The target is an ester cyclase from Actinomycetes, or possibly one domain of it. The site lies mostly on β-strands, where hydrophobic side chains sit among charged ones, with loops and a little helix at the edges.

Target sequence: MARLVRAGELEVSGEDQAEAATYFDTEKFRFHGADGFESDFAGLTAYFASVREAFDDRAIRRGIVVAEDDHLACQTWIEGTFAREFTQSPVGPLPPNGKRVVFDLINIFRFDDRGRLVEEWVRNDSRSLLRQLGAEGS

The starting binder, a 64-residue minibinder: SESEEAMEFLRMLMRIFARLAERLERLDPDDPEDREERARLMLSMQQLFFMMRDVAREYEELNS

Structure prediction before any mutation:
């Protein structure tokens, strides 16, 4: 749990990326996001870089956490102020709107025998997210 | 498809729930230490239920 929390904080902040990588099996890691997004570790790293480029005052928080064997399910909120173009939004590049945006997520993480992240699945409320990003019409 | 991905995610949550239920069943409700662990498992199962409910709503919306 402590490693998962630290890894998420580093990816959202952009600090200590060498440390962040130590929490993953970077060769085996696979990410299964919403809206058909699938990636390896490098792809997830690039995605978080696009989030940092688009959003100021970023924070990550966890809610409910349930662990069983090598899996962990949790609620996650990632938030930030939408201040610059978000090139990897769910619908491609989007111009900023200056609003506080909350990524409201449910994650499942899988770990190896050494406690490293090897797989992650994410679901989100895509309608809510697109509305916050200004990508859905009224 | 997003609908299939949501259903797979829901199945993973359900498997976690089932394993917690199996652990709960193995504990002795009359043993004080087991009673505490049973309470933690029941809370975890309740919390997991809310996550499953949210994913199930997503699945229904994707199929509407």

Every structure and outcome here is a model's prediction, and none comes from an experiment.

The binder meets the site with two helices. On helix 1, F9, M12 and L13 gather around the target's I108, while R19 and R23 pair with target E68. On helix 2, Q47 touches target I64, and M51 lies over target A73 and I106. The binder's E2, E5 and E58 all form salt bridges with target R123. Each design is made from the best so far, called the reference, and compared with it.

## Design 1: E5Y

Should the E5Y variant bind worse than the reference? Yes, it is predicted to bind worse.

The tyrosine, on helix 1, lies against target H32, G33, A34, W121 and R123 and hydrogen-bonds to the backbone of H32 and V122. However, the glutamate's salt bridge to target R123 goes, as do binder E2's hydrogen bonds to the target backbone. In this setting, the new contacts apparently do not cover those losses.

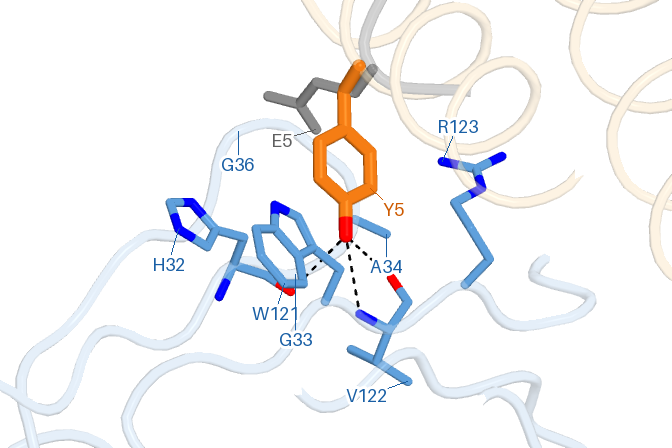
E5Y near target H32, W121 and R123, with the old side chain gray, the new one orange and target residues blue. In every panel, a dashed line is a polar contact in that particular model; the text follows the consensus of the predictions, so the two can differ.

## Design 2: F9L

What's the likely effect of F9L? A large loss in predicted binding.

F9, on helix 1, spans two target strands, touching I106 to I108 and W121 to R123. With leucine, the model cannot place the binder reliably. Leucine is still hydrophobic, but it probably covers too little of the surface that the flat ring fills.

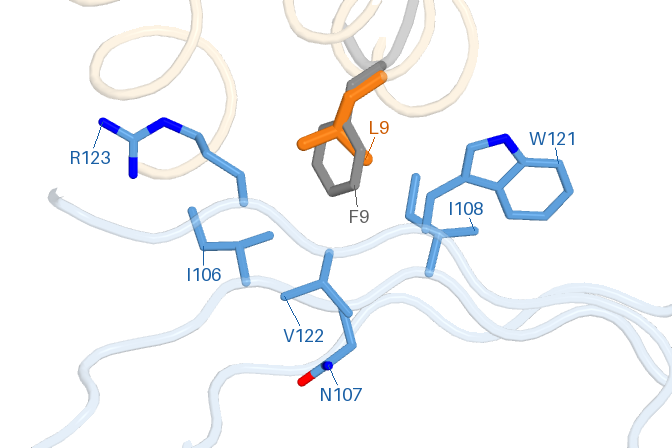
F9L with target I106, I108, W121 and R123.

## Design 3: E5N

Does E5N leave binding intact? No, it is expected to impair binding.

Asparagine removes the glutamate's charge, which sat unfavorably near target E38, but it also gives up the salt bridge to target R123. The binder shifts to a different pose, where N5 only grazes target H71 and W121. The short amide seems to offer little in return.

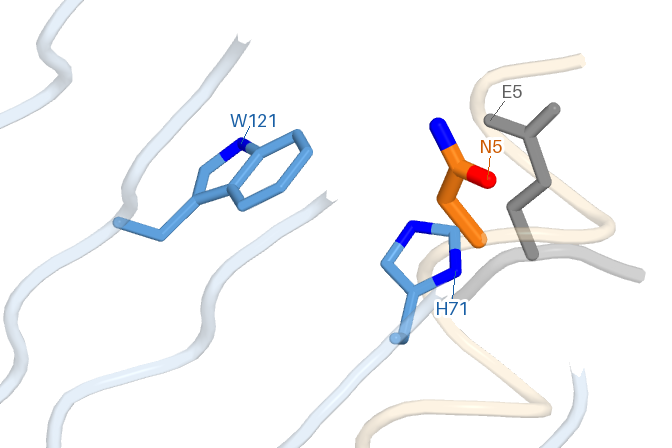
E5N near target H71 and W121, with the old binder laid onto the new pose.

## Design 4: E2V+E5H+F9Y

Would E2V+E5H+F9Y bind worse than the reference? Yes, far worse, by prediction.

No dependable pose emerges. Two helix 1 glutamates that paired with target R123 are replaced, and the ring at position 9 gains a hydroxyl in largely hydrophobic surroundings. Any of these could be costly, and this design cannot separate them.

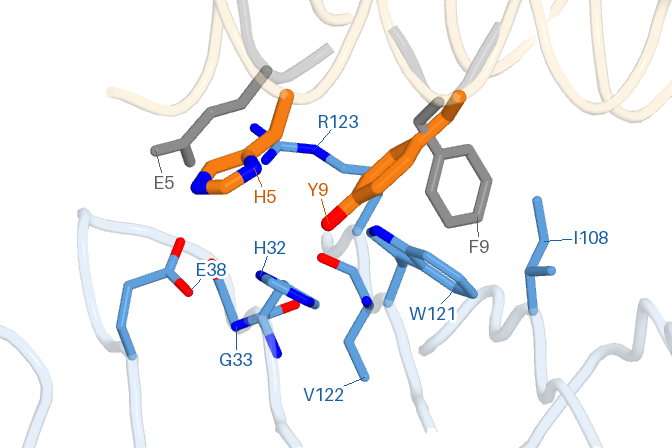
F9Y and E5H near target H32, E38, I108, W121 and R123, with the variant laid onto the earlier pose.

## Design 5: E58Q

What is E58Q likely to do? It brings a predicted gain in binding, and this design becomes the reference.

On helix 2, the salt bridge to target R123 becomes a hydrogen bond. Binder E5 also leaves R123 and takes over from E2 in bonding to the backbone of target G36. Position 58 is near the target's acidic D125, so a neutral amide may keep hold of the arginine while avoiding repulsion.

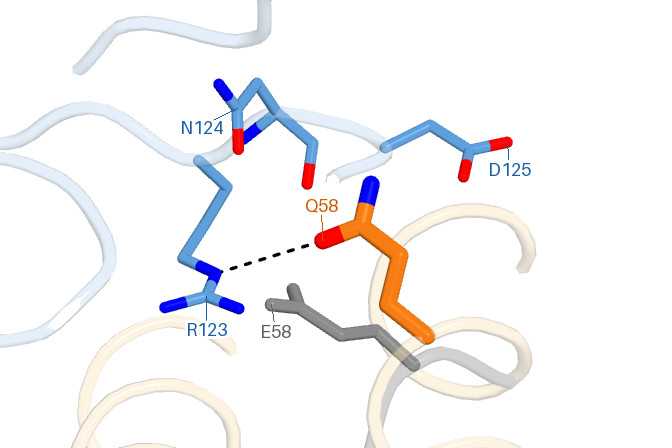
E58Q with target R123, N124 and D125.

## Design 6: F9Y+I16V+L20F

Does binding hold up under F9Y+I16V+L20F? No, it is predicted to fall sharply.

The binder settles in a different pose. Y9 keeps target I108 and W121 and adds H71, but loses the rest of the phenylalanine's footprint. Positions 16 and 20, further along helix 1, both leave target E68: V16 meets A73, and F20 reaches I64, V66, Q75 and I106, a patch otherwise served by helix 2. These contacts seem a poor substitute for the earlier fit.

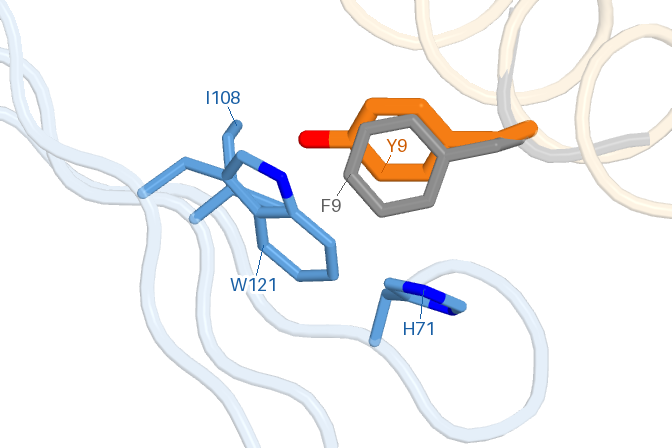
F9Y near target H71, I108 and W121, with the old binder laid onto the new pose.

## Design 7: Q58A

Should Q58A bind worse than the reference? Yes, it is expected to bind much worse.

Alanine cannot hydrogen-bond to target R123 and makes no lasting contact with the target. Binder R19 also stops packing against target D69. Together with E58Q, this suggests that position 58 can do without a charge but needs reach and a polar tip.

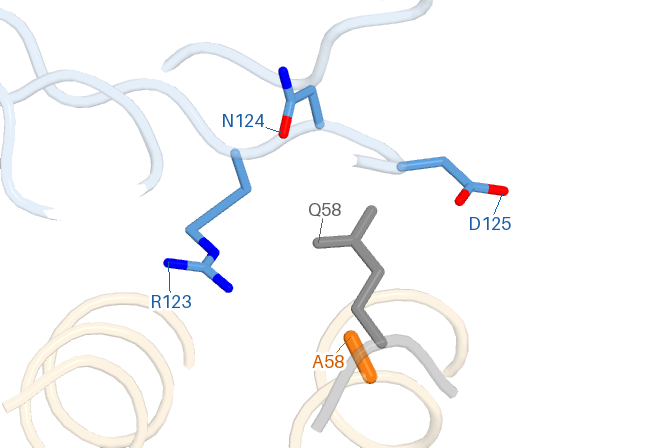
Q58A with target R123, N124 and D125.

## Design 8: E5Y+I16M+E61Y

What's the likely effect of E5Y+I16M+E61Y? Likely a gain in modelled binding, so all three changes carry into the new reference.

Y5 rests on the target loop at D35 and G36. The longer, flexible M16 extends the isoleucine's contact with target E68 to H71, L72 and A73. On helix 2, Y61 replaces an acid that sat near target D125, and it both packs against and hydrogen-bonds to target R127. Binder Q47 and L48 pick up target V66, while the R19 and R23 salt bridges to target D69 and E68, respectively, disappear.

No single change can take the credit. E5Y alone lowered predicted binding earlier, but E5 then had a salt bridge to lose. Here the tyrosine may be helping or merely tolerated.

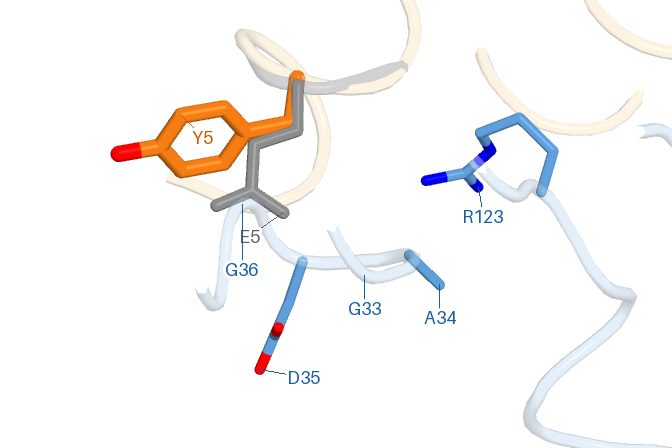
E5Y with target A34, D35, G36 and R123.

## Design 9: F9Y

Does F9Y leave binding intact? No, the model predicts a severe loss.

This time the tyrosine comes alone, and the binder finds no reliable placement. The only addition is a hydroxyl, which may crowd the surface around target I108 and W121 or be buried without a partner. It could be enough to explain the losses in both earlier designs containing F9Y.

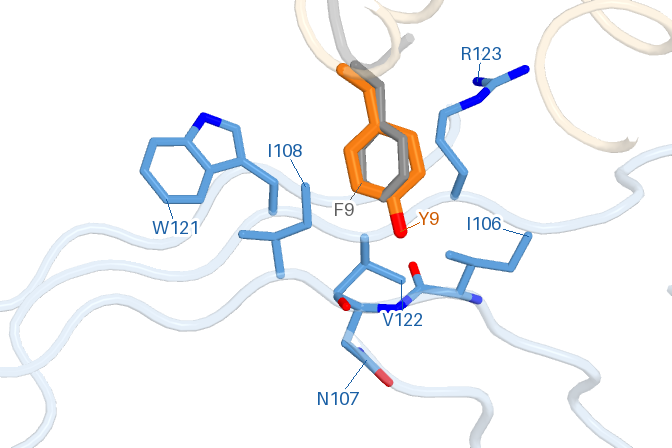
F9Y with target I106, I108, W121 and R123.

## Design 10: R19E+S44I+Q47F

Is R19E+S44I+Q47F expected to bind worse than the reference? Yes, far worse.

The pose is too uncertain for new contacts to be read. R19E turns a salt-bridge partner of target E68 into a like charge, and the two helix 2 changes add bulk by target I64 and V66. Repulsion and crowding are both plausible causes.

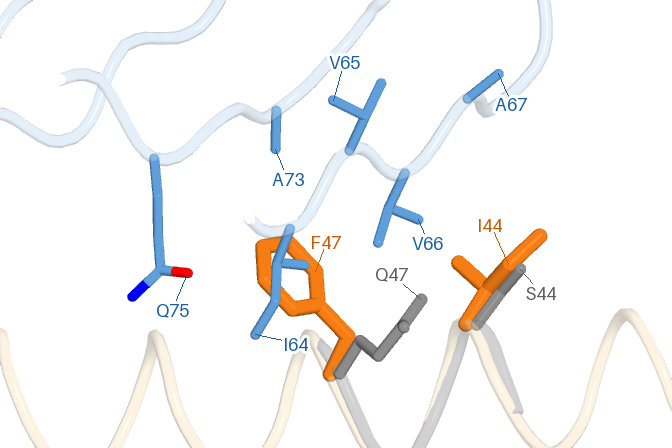
Q47F and S44I near target I64, V66 and A73, with the variant laid onto the earlier pose.

## Design 11: F9L

What is F9L likely to do in the current reference? Likely a loss in predicted binding.

The binder now keeps a pose, but L9 touches only I108 and R123 of the target patch that the ring covered. Binder Y5 gains target V122, and Q58 adds contacts with target R123 and the N124 backbone. The drop is milder than before, perhaps because the rest of the interface gives more support, yet phenylalanine is still favored.

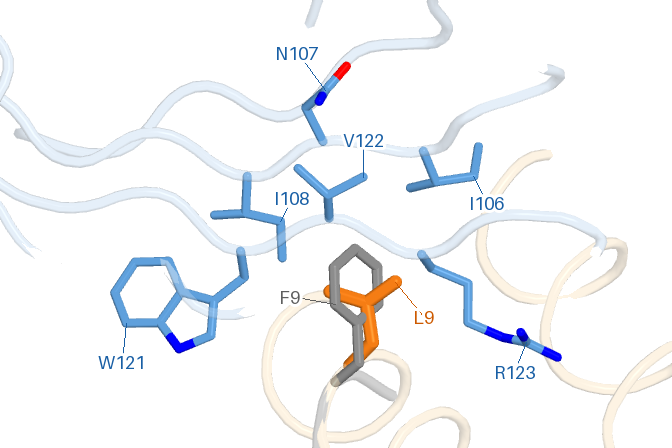
F9L among target I106, I108, W121 and R123.

## Design 12: M51L

Does M51L preserve binding? Yes, and it is predicted to improve it, making this the reference.

Leucine keeps the methionine's contacts with target A73 and I106 and trades V66 and C74 for I64. One turn along helix 2, V55 now rests against target R123. A compact, branched side chain may seat the helix more snugly on this hydrophobic patch.

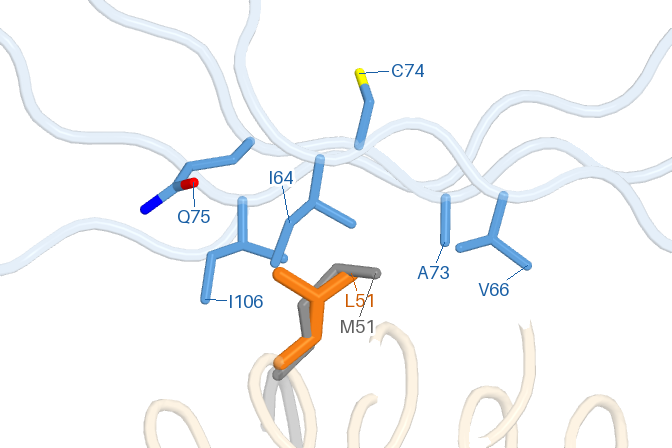
M51L with target I64, V66, A73 and I106.

## Design 13: F17Y+D54V+E60D

Should F17Y+D54V+E60D bind worse than the reference? No, it is predicted to bind about the same, and the reference stays.

Positions 17 and 60 have no persistent target contact before or after. On helix 2, V54 packs against target I106, which the aspartate only brushed. Binder Q58 gains a hydrogen bond to the target's N124 backbone, while Y61 loses its own to target R127. These shifts may cancel, or each may matter little.

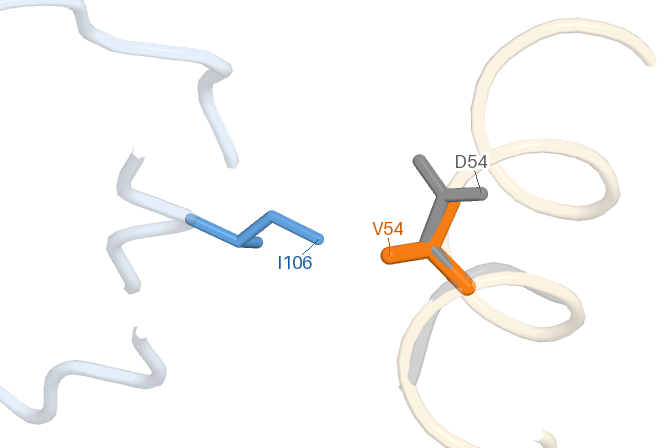
D54V beside target I106.

## Design 14: Y5L+L48M+L51W

What's the likely effect of Y5L+L48M+L51W? A loss in computed binding.

L5 only skims the target loop on which the tyrosine rested, and M48 keeps the contact with target V66. The large W51 spreads over target V66, A73 to Q75 and I106 and hydrogen-bonds to Q75, but leaves I64. Binder E2 loses its salt bridge to target R123, and Q47 loses target V66. A wider footprint at one position does not ensure a better overall fit, though the loss cannot be pinned on the tryptophan.

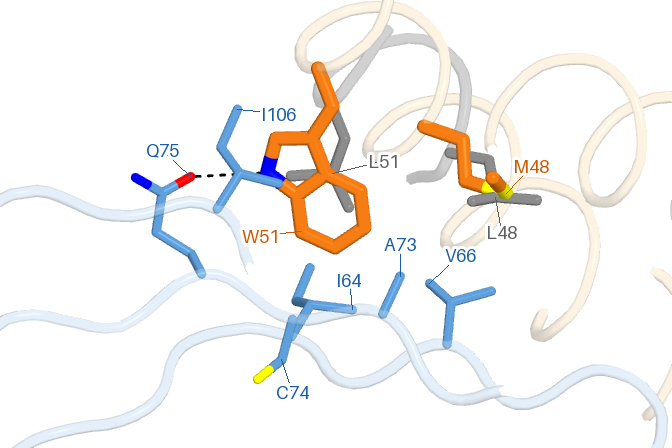
L51W and L48M with target I64, V66, A73, Q75 and I106.

## Design 15: A18S

Does A18S leave binding intact? Yes, predicted binding is essentially untouched, and the change is not carried forward.

Neither side chain at this helix 1 position engages the target. The distant hydrogen bond between binder Y61 and target R127 disappears, for no reason evident in the contacts. Its loss again has little apparent cost, suggesting that it is dispensable.

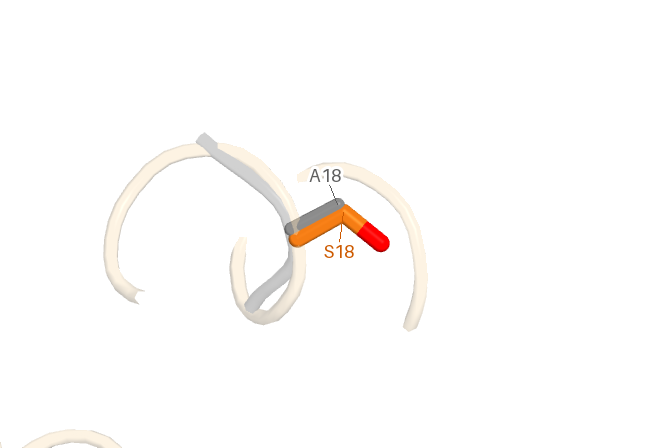
A18S, with no target residue close enough to be drawn.

## Design 16: E2D+Q47K+L51G

Would E2D+Q47K+L51G bind worse than the reference? Yes, it is predicted to be much weaker.

The model settles on no trustworthy pose. Aspartate shortens the binder's reach toward target R123, and lysine brings a charge to the hydrophobic target residues I64 and V66. Glycine removes the side chain covering target A73 and I106 and may loosen helix 2. Their separate costs are unknown.

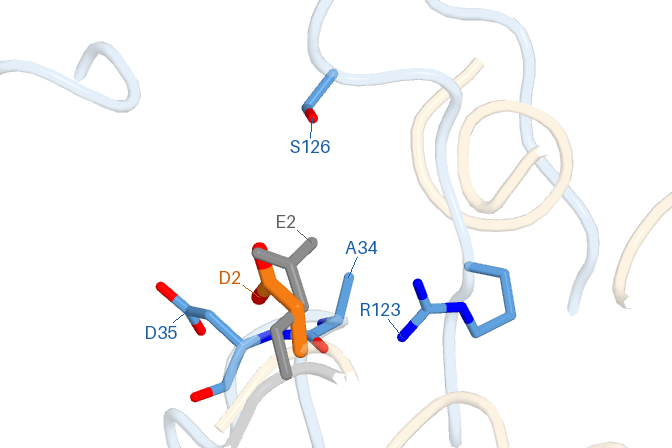
E2D near target A34, D35 and R123, with the variant laid onto the earlier pose.

## Design 17: F50V

What is F50V likely to do? No real change in binding is predicted, so the reference stands.

The phenylalanine, on helix 2, only brushes target I64, whereas valine packs against it. The position appears to lie at the rim of the interface, where either hydrophobic side chain serves.

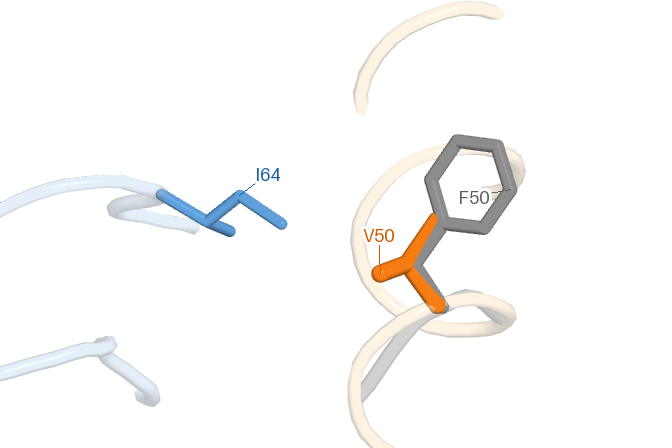
F50V beside target I64.

## The final design

The best design overall is design 12, which carries E5Y+I16M+M51L+E58Q+E61Y. It is predicted to bind far better than the starting binder, and its interface is modelled with confidence.

Final sequence: SESEYAMEFLRMLMRMFARLAERLERLDPDDPEDREERARLMLSMQQLFFLMRDVARQYEYLNS

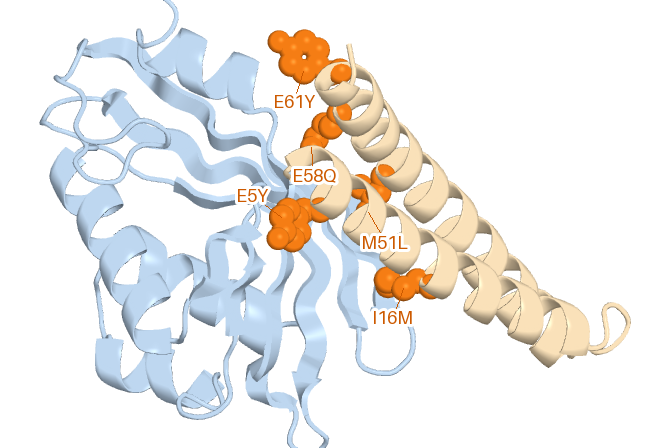
The final complex, with the target pale blue, the binder pale orange and the side chains that differ from the start as orange spheres.

## What this target wants

The predictions favor a hydrophobic center with polar partners around it. On binder helix 1, they favor phenylalanine at position 9, covering target I106, I108, W121 and R123, with M12 and L13 alongside. On helix 2, they favor leucine over methionine at 51, against target I64, A73 and I106. At 58, they favor a long, neutral hydrogen-bonding side chain, glutamine, facing target R123.

Tyrosine at binder positions 5 and 61 and methionine at 16 are favored as a group. The best design also keeps salt bridges from binder E2 to target R123 and from R19 to target E68, though neither residue is changed alone. Binder positions 17, 18, 50, 54 and 60 appear tolerant of the changes tried.

The predictions argue most clearly against leucine or tyrosine at binder position 9 and alanine at 58, and against replacing E5 alone while it still pairs with target R123. With less certainty, since these come in combinations, they also discourage an acid at 19, lysine or phenylalanine at 47, and glycine or tryptophan at 51.